# An antibody Fv against a toluene-4-monooxygenase system B family protein

A glutamate in a surface loop, set between a proline and a short helix, is the most distinctive residue of this site, offering a binder both a negative charge and an aliphatic stem. It belongs to a bacterial protein of the toluene-4-monooxygenase system B family, and the sequence shown may be one domain of it. All structures and effects on binding described here are computed by a model, not measured.

Target: MPINALFIGDIVTQLVFVLDTDTIAEVAGKIAEHAVGIRVARRDAPMVVYFNGEPLPMSETVAGAGIQPLQCLTVRYAE

Starting Fv: VH: EVKLHQSGAELVNPGASVKISCKAPGYTSNGNKMEWVKQRPGHGLEWIGEINLVYGTTNYNEKFKDKATFTADTSSNTAYMQLSSLTSDDSAVYYCAKNYFKYWGQGTTVTVSS VL: DIELTQSPSSMYASLGERVTITCKASQDVSLDFNWFQQKPGKSPKTLIYHASRLVDGVPSRFSGSGSGQDYSLIISSLEFEDMGIYYCLQLSPGGNTFGGGTKLELK

Structure prediction before any mutation:
């Protein structure tokens, strides 16, 4: 499914394709590929994924979290 | 504030079954899972497993795989846990939790008579 | 399975004291880490979720920190109402596990 993704520190949102079986950790990696090392500096820190203003557990899945196509996800480095 | 309401206390005979309900409000935006936890004095807290309230998919702690069975009624946003073949070891307080353990039910005490 | 080693198992503290409770995971975990309080005869009440986020309505004297294997719950100034048992909890694909608890008693 496509999602609207923003990596904090980026100047643009991206349309990123994810599977409903992807973990939130895998989603974070897919979103980072579109921003980190391009417009956002790479950092040695864990990432956090936000949905509806709340952090999601990294072990959860897209389906388990209730994420629907074209909904918005935000990712940032934790520190 | 999310309030989870569990069914009332149960006094049951050994070898019987009991079914505990947990009702959630229908408008939580994150997570479709209901968690189940067992608490006994001296044994701390034990995760029993979880059920997805939308898809009905379950994940059981292996320790409880033959003891607990989860079901859900999506239309009423209610999860159920059935405990089978009850023994004195099953006497405990059982909690449901939602939104990745952000919110807890009030607990259901199950007492298996000796 | 990820084991959580919670320290101390019990403690006494005075009103106004800064209290720190720690929890160590057997391997690196994500920030999917909760702290909750349980008073005698009551259900658990989550104080902190996602390692450091305060649940709405929880007093600001509570805070959480940590990453990787090491997590802490801090009460900046102990109040009489803070007596009870505190637990840590981690969420992972292999299962969810709880710390052994810390009983906090007032001097």
């Amino acid at each position: 499914m496509p999602i609207n993704a923003l990596f904090i520190g980026d100047i643009v949102t991206q349309l990123v394709f994810v599977l409903d079986t992807d973990t939130i950790a895998e989603v974070a990696g897919k979103i980072a590929e579109h921003a980190v090392g391009i417009r956002v500096a790479r950092r040695d820190a864990p990432m956090v994924v936000y949905f509806n203003g709340e952090p999601l557990p990294m072990s959860e899945t897209v389906a388990g979290a209730g994420i629907q196509p074209l909904q918005c996800l935000t990712v940032r480095y934790a520190e | 504030e999310v309030k989870l309401h569990q069914s009332g206390a149960e006094l049951v005979n050994p070898g019987a079954s009991v079914k505990i309900s947990c009702k959630a409000p229908g408008y939580t935006s994150n997570g479709n899972k209901m968690e189940w936890v067992k608490q006994r004095p001296g044994h701390g807290l034990e995760w029993i497993g979880e059920i997805n309230l939308v898809y009905g998919t379950t994940n059981y702690n292996e320790k409880f795989k033959d003891k607990a069975t989860f079901t859900a009624d999506t239309s009423s946003n209610t999860a159920y846990m059935q405990l089978s073949s009850l023994t004195s070891d099953d006497s405990a307080v059982y909690y449901c939790a939602k939104n990745y353990f952000k919110y807890w039910g009030q607990g259901t005490t199950v007492t298996v008579s000796s | 399975d990820i084991e959580l080693t919670q320290s101390p198992s019990s403690m006494y503290a005075s009103l106004g004291e800064r209290v720190t409770i720690t929890c160590k995971a057997s391997q690196d975990v994500s920030l999917d880490f909760n702290w909750f309080q349980q008073k005698p005869g009551k259900s658990p009440k989550t104080l902190i979720y996602h390692a450091s986020r305060l649940v709405d309505g929880v007093p600001s004297r509570f805070s959480g920190s940590g990453s990787g294997q090491d997590y802490s719950l801090i009460i900046s100034s102990l109040e009489f109402e803070d007596m009870g048992i505190y637990y840590c909890l981690q969420l992972s694909p292999g299962g969810n596990t709880f710390g052994g608890g810390t009983k906090l008693e007032l001097k």

Numbering is sequential along each chain and follows no antibody scheme. Binder residues are marked VH or VL, and unmarked residues belong to the target. Each design is built on and compared with the baseline, the best design up to that point.

## The CDR contacts around E54 and E60

Design 1 combines VH K33Y with VL S30I, H50T and R53L, and is predicted to be strongly deleterious. In the baseline, VH K33 (CDR-H1) forms a salt bridge with E60. In CDR-L2, VL H50 lies against V48 and P55, while VL R53 pairs with E54 and hydrogen-bonds to the G53 backbone. VL S30 (CDR-L1) only grazes M58. The variant has no reliable pose, so the loss of positive charge opposite the glutamates is a plausible but untested explanation.

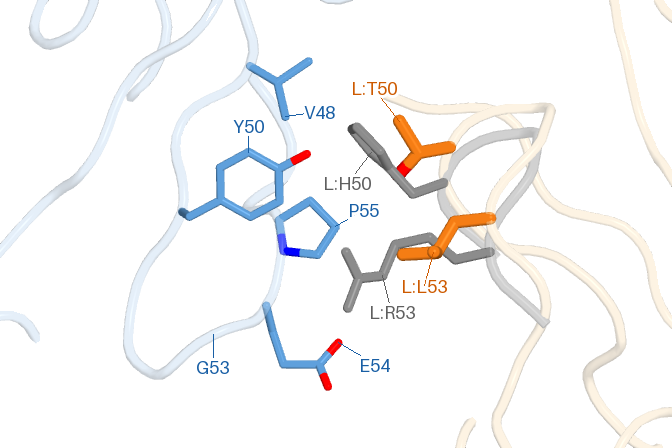
VL R53L and H50T, overlaid on the earlier pose near V48, E54 and P55, with old side chains in gray, new ones in orange and target residues in blue. Throughout, dashed lines are the polar contacts of just the one model drawn; the text goes by what most predictions agree on, which may be fewer bonds.

Design 2, VH S29D with Y100I, is predicted to be severely damaging. VH Y100 (CDR-H3) rests on P57 and E60 and hydrogen-bonds to the latter, whereas VH S29 (CDR-H1) merely brushes F51 and N52. The new complex cannot be placed with confidence, but isoleucine has neither the ring nor the hydroxyl, and aspartate adds negative charge near an acidic surface.

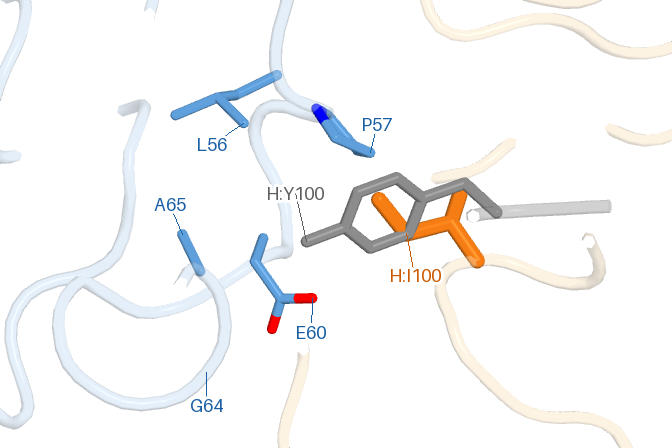
VH Y100I beside L56, P57 and E60.

For design 3, VH G31E with Y100P, the prediction is strongly deleterious. VH G31 (CDR-H1) makes a main-chain hydrogen bond with A65, an approach that may leave little room for a side chain. Proline removes the tyrosine's contacts and constrains CDR-H3. Without a dependable pose, the two effects cannot be separated.

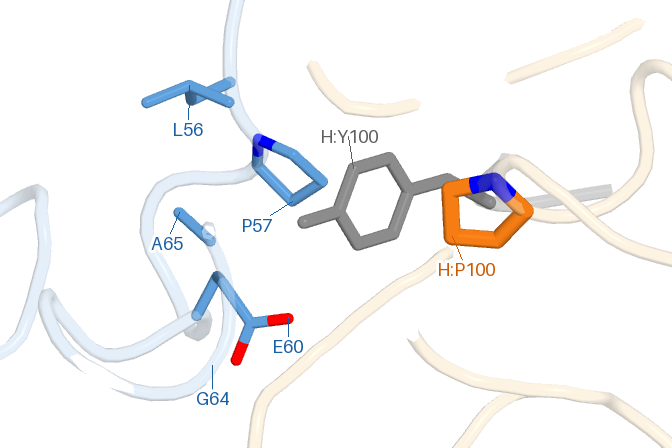
VH Y100P, overlaid on the earlier pose near P57, E60 and A65.

Design 4 pairs VH Y100L with K102V and is predicted to be highly damaging. These aliphatic side chains can supply neither the hydrogen bond to E60 nor the salt bridge from VH K102 to E54. CDR-H3 thus presumably loses its hold on both glutamates, although the model settles on no clear pose.

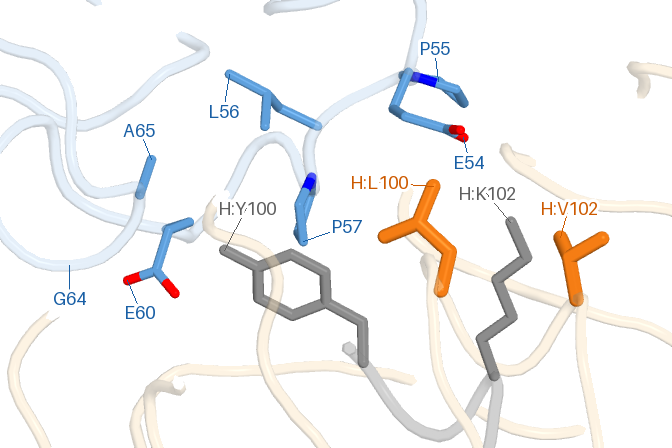
VH Y100L and K102V facing E54, P57 and E60.

VH G31R and K33F with VL Y49F and L91Q make up design 5, which is predicted to be strongly deleterious. The mutations put bulk at the glycine next to A65, remove the lysine paired with E60, and delete the hydroxyl that links framework residue VL Y49 to E54. VL L91 (CDR-L3) has only marginal contact with P57 and S59. The pose is uncertain, and no single cause can be assigned.

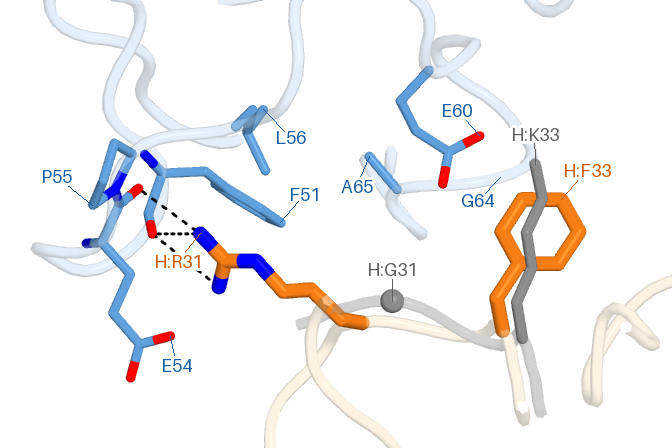
VH G31R and K33F near E60, G64 and A65.

Design 6, VH N52H with Y100F, is predicted to be damaging, though less so than the preceding designs. Phenylalanine keeps a ring for P57 but cannot hydrogen-bond to E60, which suggests that both features count. However, the pose is again unreliable, and the mutation of VH N52 (CDR-H2), which skims G64, may contribute.

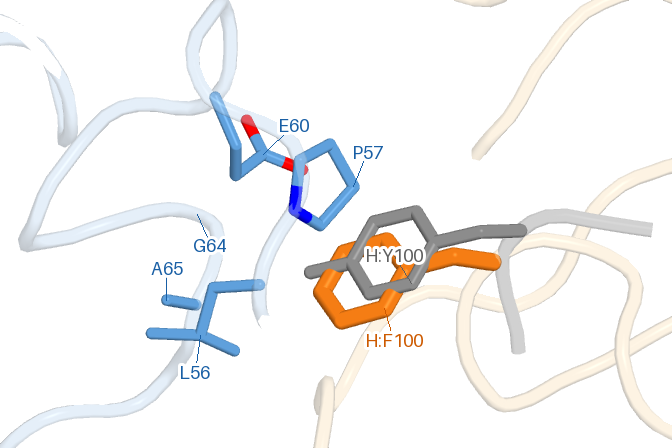
VH Y100F near L56, P57 and E60.

## CDR-L1 and CDR-H3 on either side of P57

In design 7, VL L31F with D32E is predicted to be neutral, and the baseline stands. The phenylalanine reaches P57, S59 and E60, where the leucine only grazed V48 and A78. The glutamate stays against P57 but lacks the aspartate's bond to the M58 backbone. The pose shifts, and VH G31 and N32 lose their main-chain bonds to A65 and G64, so gains and losses appear to cancel.

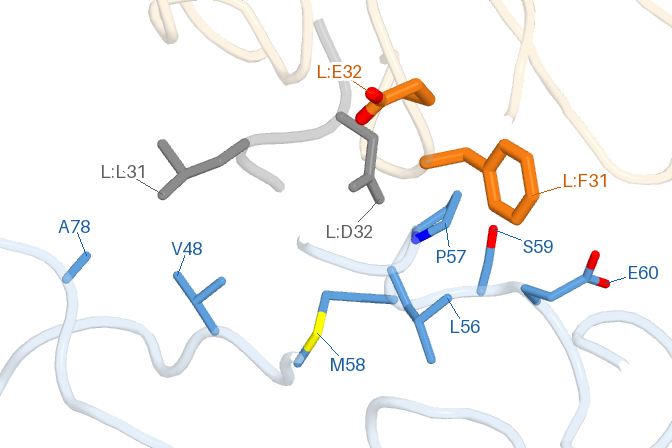
VL L31F and D32E around P57, M58, S59 and E60.

Design 8, VH N99Q with Y100W, is predicted to be beneficial and becomes the baseline. Tryptophan retains the contacts with P57 and E60, including the hydrogen bond, and extends to L56 and A65. Its larger ring probably fills this nonpolar patch better while still providing a donor. VH position 99 has no stable contact before or after, although an indirect contribution is possible. Nearby, VH K33 now meets G64 and VH N52 bonds to the A63 backbone.

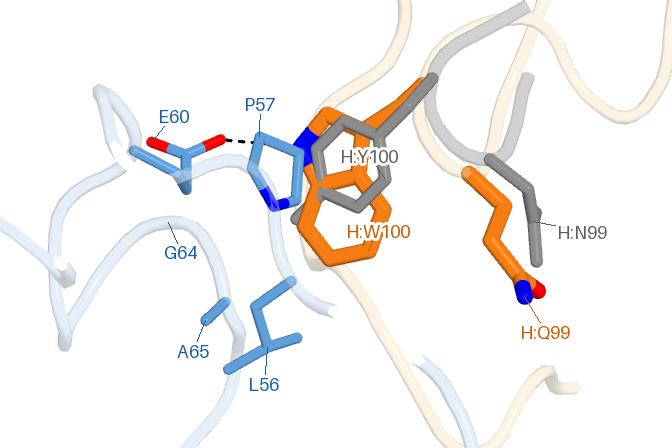
VH Y100W and N99Q with L56, P57, E60 and A65.

## The rim from F51 to the A63–A65 helix

Design 9 introduces VH S29H, N30R, N32L and K102N, a set predicted to be severely damaging. In CDR-H1, VH R30 exchanges hydrogen bonds with N52 and the F51 backbone for a salt bridge to E54, while VH N102 gives up its own bridge to that residue. VH L32 touches G66 but loses the bonds to the A63 and G64 backbone, and VH H29 makes no lasting contact. The relocated salt bridge evidently cannot make up for the other changes.

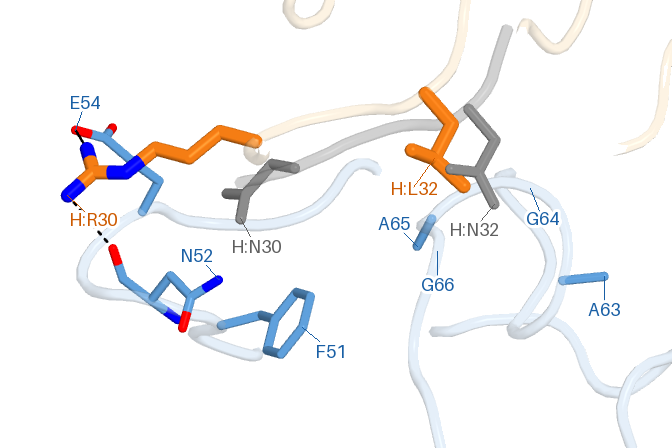
VH N30R and N32L near F51, E54, G64 and G66.

Design 10, VH S29K with VL D32E, R53Q and S92A, is predicted to be tolerated, with no clear gain, and is not retained. VL E32 here preserves the contacts with P57 and M58, and the mutations at VH 29 and VL 92 (CDR-L3) alter only glancing contacts. VL Q53 loses the arginine's interactions with G53, E54 and P55, while VH Q99 replaces VL Y49 as a hydrogen-bond partner of E54. The arginine therefore seems dispensable.

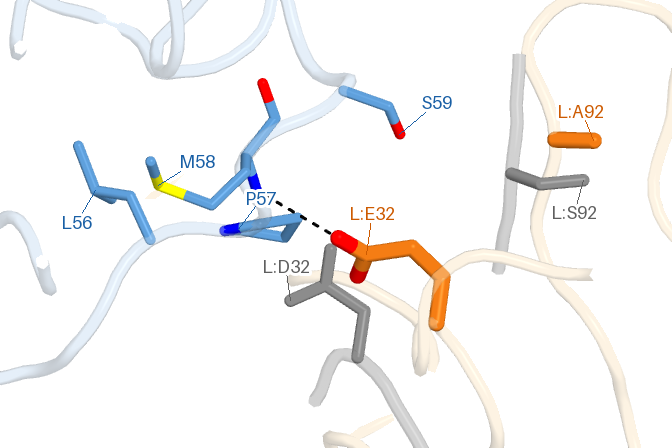
VL D32E and S92A beside P57, M58 and S59.

With VH N52R and Y55F in CDR-H2, design 11 is predicted to be strongly deleterious. VH F55 lies on A63 as the tyrosine did. The arginine gains a salt bridge with E60 but drops the bond to the A63 backbone, and VH N32 loses its bond there too. E60 already pairs with VH K33, so another cation may add little while disturbing the fit against the helix.

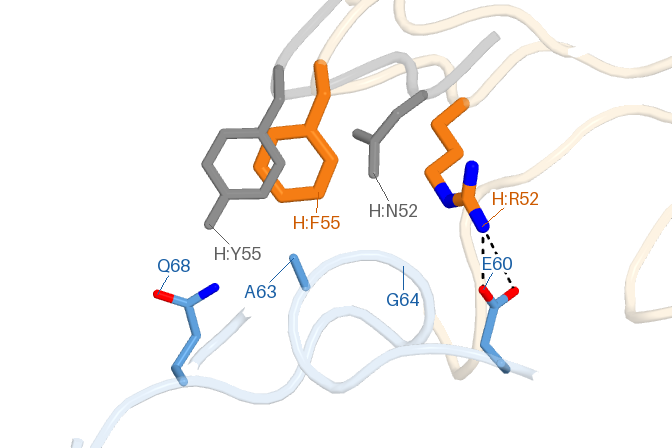
VH N52R and Y55F near E60, A63 and G64.

Design 12, VH N30I with VL V29I, is predicted to be advantageous, and both mutations are carried forward. VH I30 replaces the asparagine's hydrogen bonds with close packing against F51, N52 and E54, suggesting that a compact hydrophobic side chain suits this spot. VL position 29 (CDR-L1) stays clear of the target, and its share is unknown. The gain comes despite the loss of the salt bridge between VL R53 and E54.

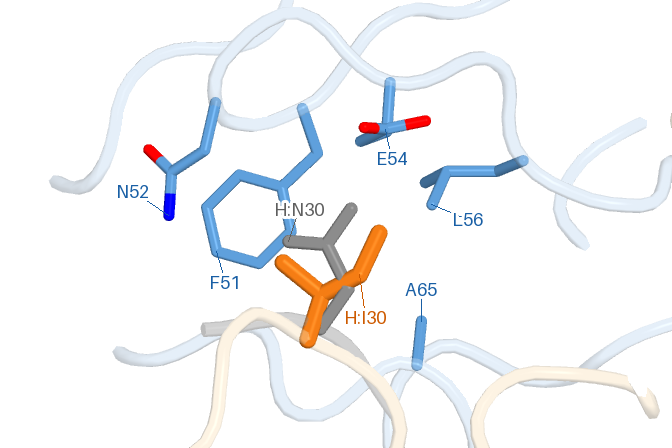
VH N30I against F51, N52 and E54.

## The P55 surface and its flanking contacts

Design 13 joins VH Y55L to VL Y49L, H50Y and R53T, and is predicted to be deleterious. VL Y50 extends from P55 to P57, but VL L49 and T53 both leave P55 and lose the hydrogen bonds to E54 and G53, respectively. VH L55 hardly reaches A63. Thinner coverage of these surfaces probably outweighs what the tyrosine adds.

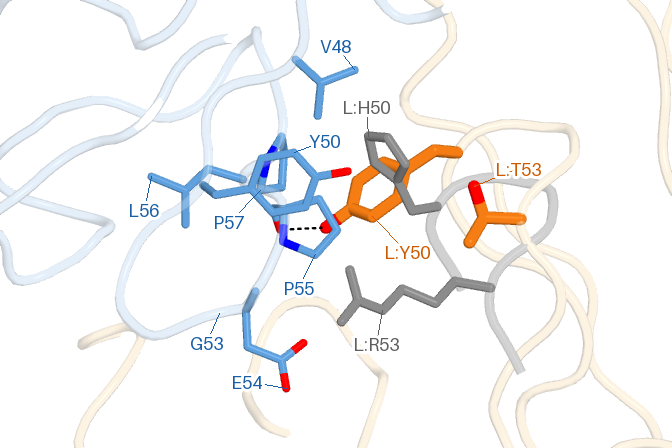
VL H50Y and R53T near G53, E54, P55 and P57.

Design 14 carries VH I30F, N32H and K102H with VL Y49F, and the predicted effect is highly damaging. VH F30 keeps only a slight contact with N52, and VH H32 trades its bonds to the helix for contact with F51 and G66. VH H102 and VL F49 still touch the target but lose their polar links to E54. The pose moves and the bond from VH G31 to A65 breaks, as though CDR-H1 cannot accommodate the larger rings.

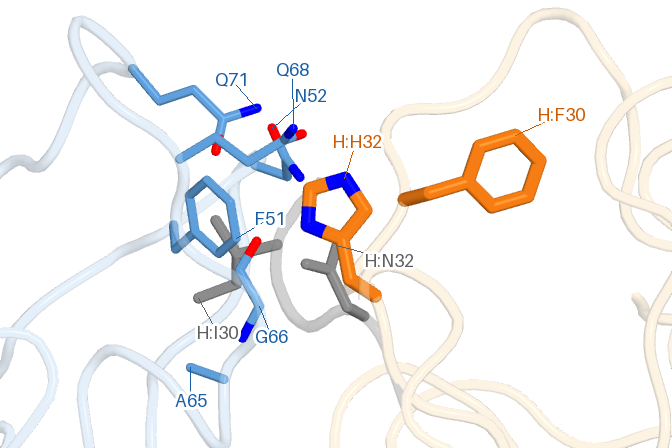
VH N32H and I30F near F51, N52 and G66, with the old binder overlaid on the new pose.

In design 15, VL S30G, Y49N, R53F and P93A are together predicted to be beneficial, giving a new baseline. VL F53 gives up the bond to G53 but covers V48 and P55, a nonpolar surface well suited to a ring. VL N49 leaves E54 and P55, VL A93 (CDR-L3) loosens its contact with S59, and VL G30 remains off the target. CDR-L1 engages more fully, with VL L31 reaching P46 and VL D32 adding contacts with M58 and the S59 backbone. The gain may come from the new ring, this reseating, or both.

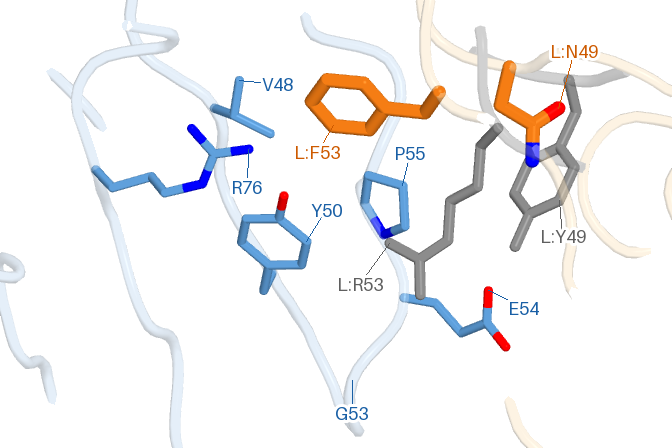
VL R53F and Y49N near V48, E54 and P55.

Design 16, VH S29L with the reversion VL N49Y, is predicted to be neutral and is not kept. The tyrosine recovers its bond to E54 and its contact with P55, while VH L29 makes no steady contact. In exchange, VH I30 loses F51, VL L31 loses P46 and VL D32 no longer lies against M58. Neither residue at VL 49 appears clearly preferable.

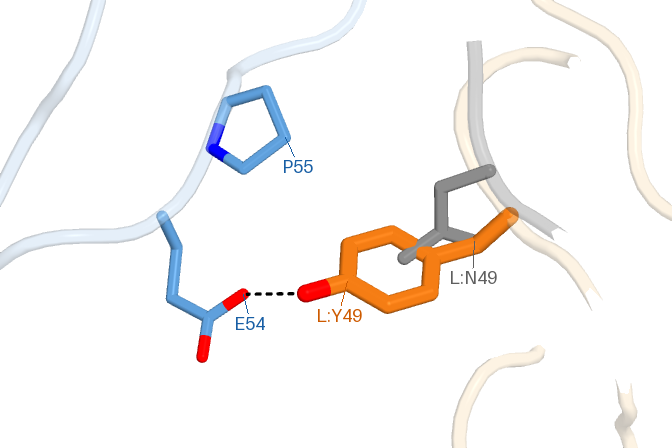
VL N49Y beside E54 and P55.

## The P57 patch and the helix edge

VH W100K with VL H50V, F53L and A93S, design 17, is predicted to be severely damaging. The lysine touches only P57 and forms no salt bridge with E60, so charge seems a poor substitute for the indole. VL V50 gains V48 but loses the histidine's contact and backbone bond with L56, VL L53 leaves P55, and VL S93 changes little. CDR-H1 also loosens, with VH G31 losing its bond to A65.

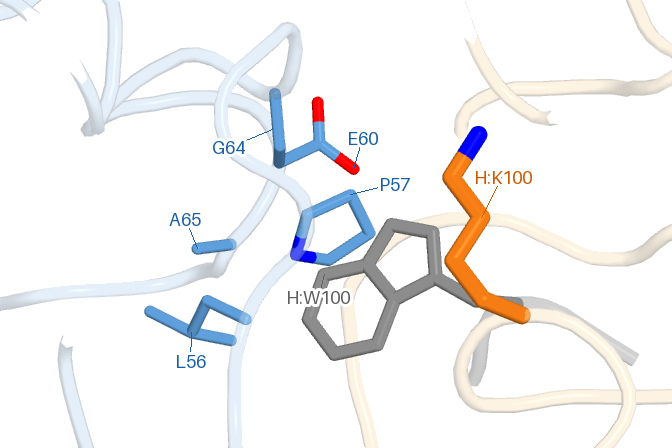
VH W100K near L56, P57, E60 and A65.

Design 18 combines VH S29N, N52R and Y55S with VL A93S, and is predicted to be strongly deleterious. As in design 11, VH R52 bridges to E60 without a net benefit. VH S55 no longer reaches A63, and the mutations at VH 29 and VL 93 involve only marginal contacts. VH I30 also loses F51 and E54, and VL H50 withdraws from L56, suggesting a disturbance that spreads beyond CDR-H2.

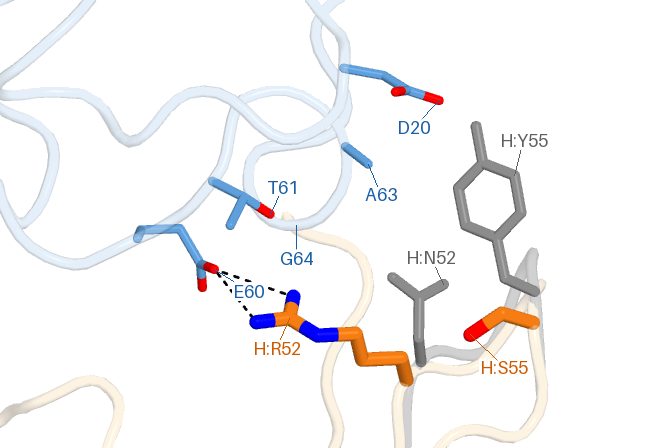
VH N52R and Y55S near E60, A63 and G64.

## The complete interface

The best design overall is design 15, which carries VH N30I, N99Q and Y100W with VL V29I, S30G, Y49N, R53F and P93A. It is predicted to be far better than the starting Fv, and its interface is modelled with confidence.

Final Fv: VH: EVKLHQSGAELVNPGASVKISCKAPGYTSIGNKMEWVKQRPGHGLEWIGEINLVYGTTNYNEKFKDKATFTADTSSNTAYMQLSSLTSDDSAVYYCAKQWFKYWGQGTTVTVSS VL: DIELTQSPSSMYASLGERVTITCKASQDIGLDFNWFQQKPGKSPKTLINHASFLVDGVPSRFSGSGSGQDYSLIISSLEFEDMGIYYCLQLSAGGNTFGGGTKLELK

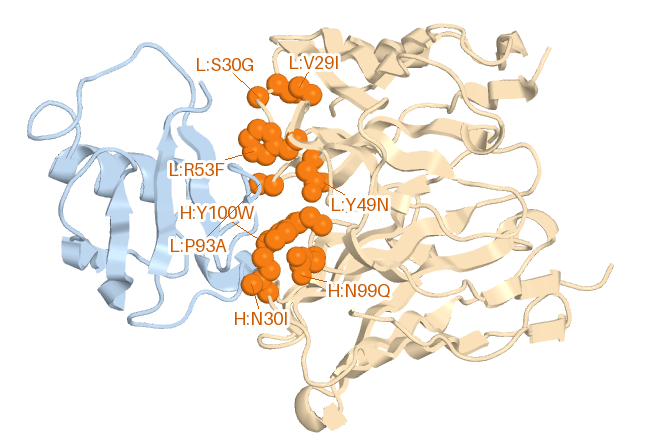
The final complex, with the target in pale blue, the binder in pale orange and side chains that differ from the start as orange spheres.

Because every design changes several residues, the preferences at individual positions are inferences. The predictions favor a large aromatic hydrogen-bond donor at VH 100, ideally tryptophan, to cover L56, P57 and A65 while bonding to E60. They favor lysines at VH 33 and 102 to pair with E60 and E54. In CDR-H1, isoleucine at VH 30 suits F51 and N52, and glycine and asparagine at VH 31 and 32 bond to the helix backbone, with VH Y55 lying on A63.

On the other side of the site, the predictions favor phenylalanine at VL 53 over V48 and P55, histidine at VL 50 against P55 and L56, and an acidic residue at VL 32 beside P57 and M58. VL L31 and L91 add contacts with P46 and P57, while VL 49 accepts asparagine or tyrosine. They disfavor designs with a nonaromatic residue at VH 100, a replacement for either lysine, added bulk at VH 31 or 32, or arginine at VH 52. An extra salt bridge is not expected to compensate for lost packing or broken bonds to the target's backbone.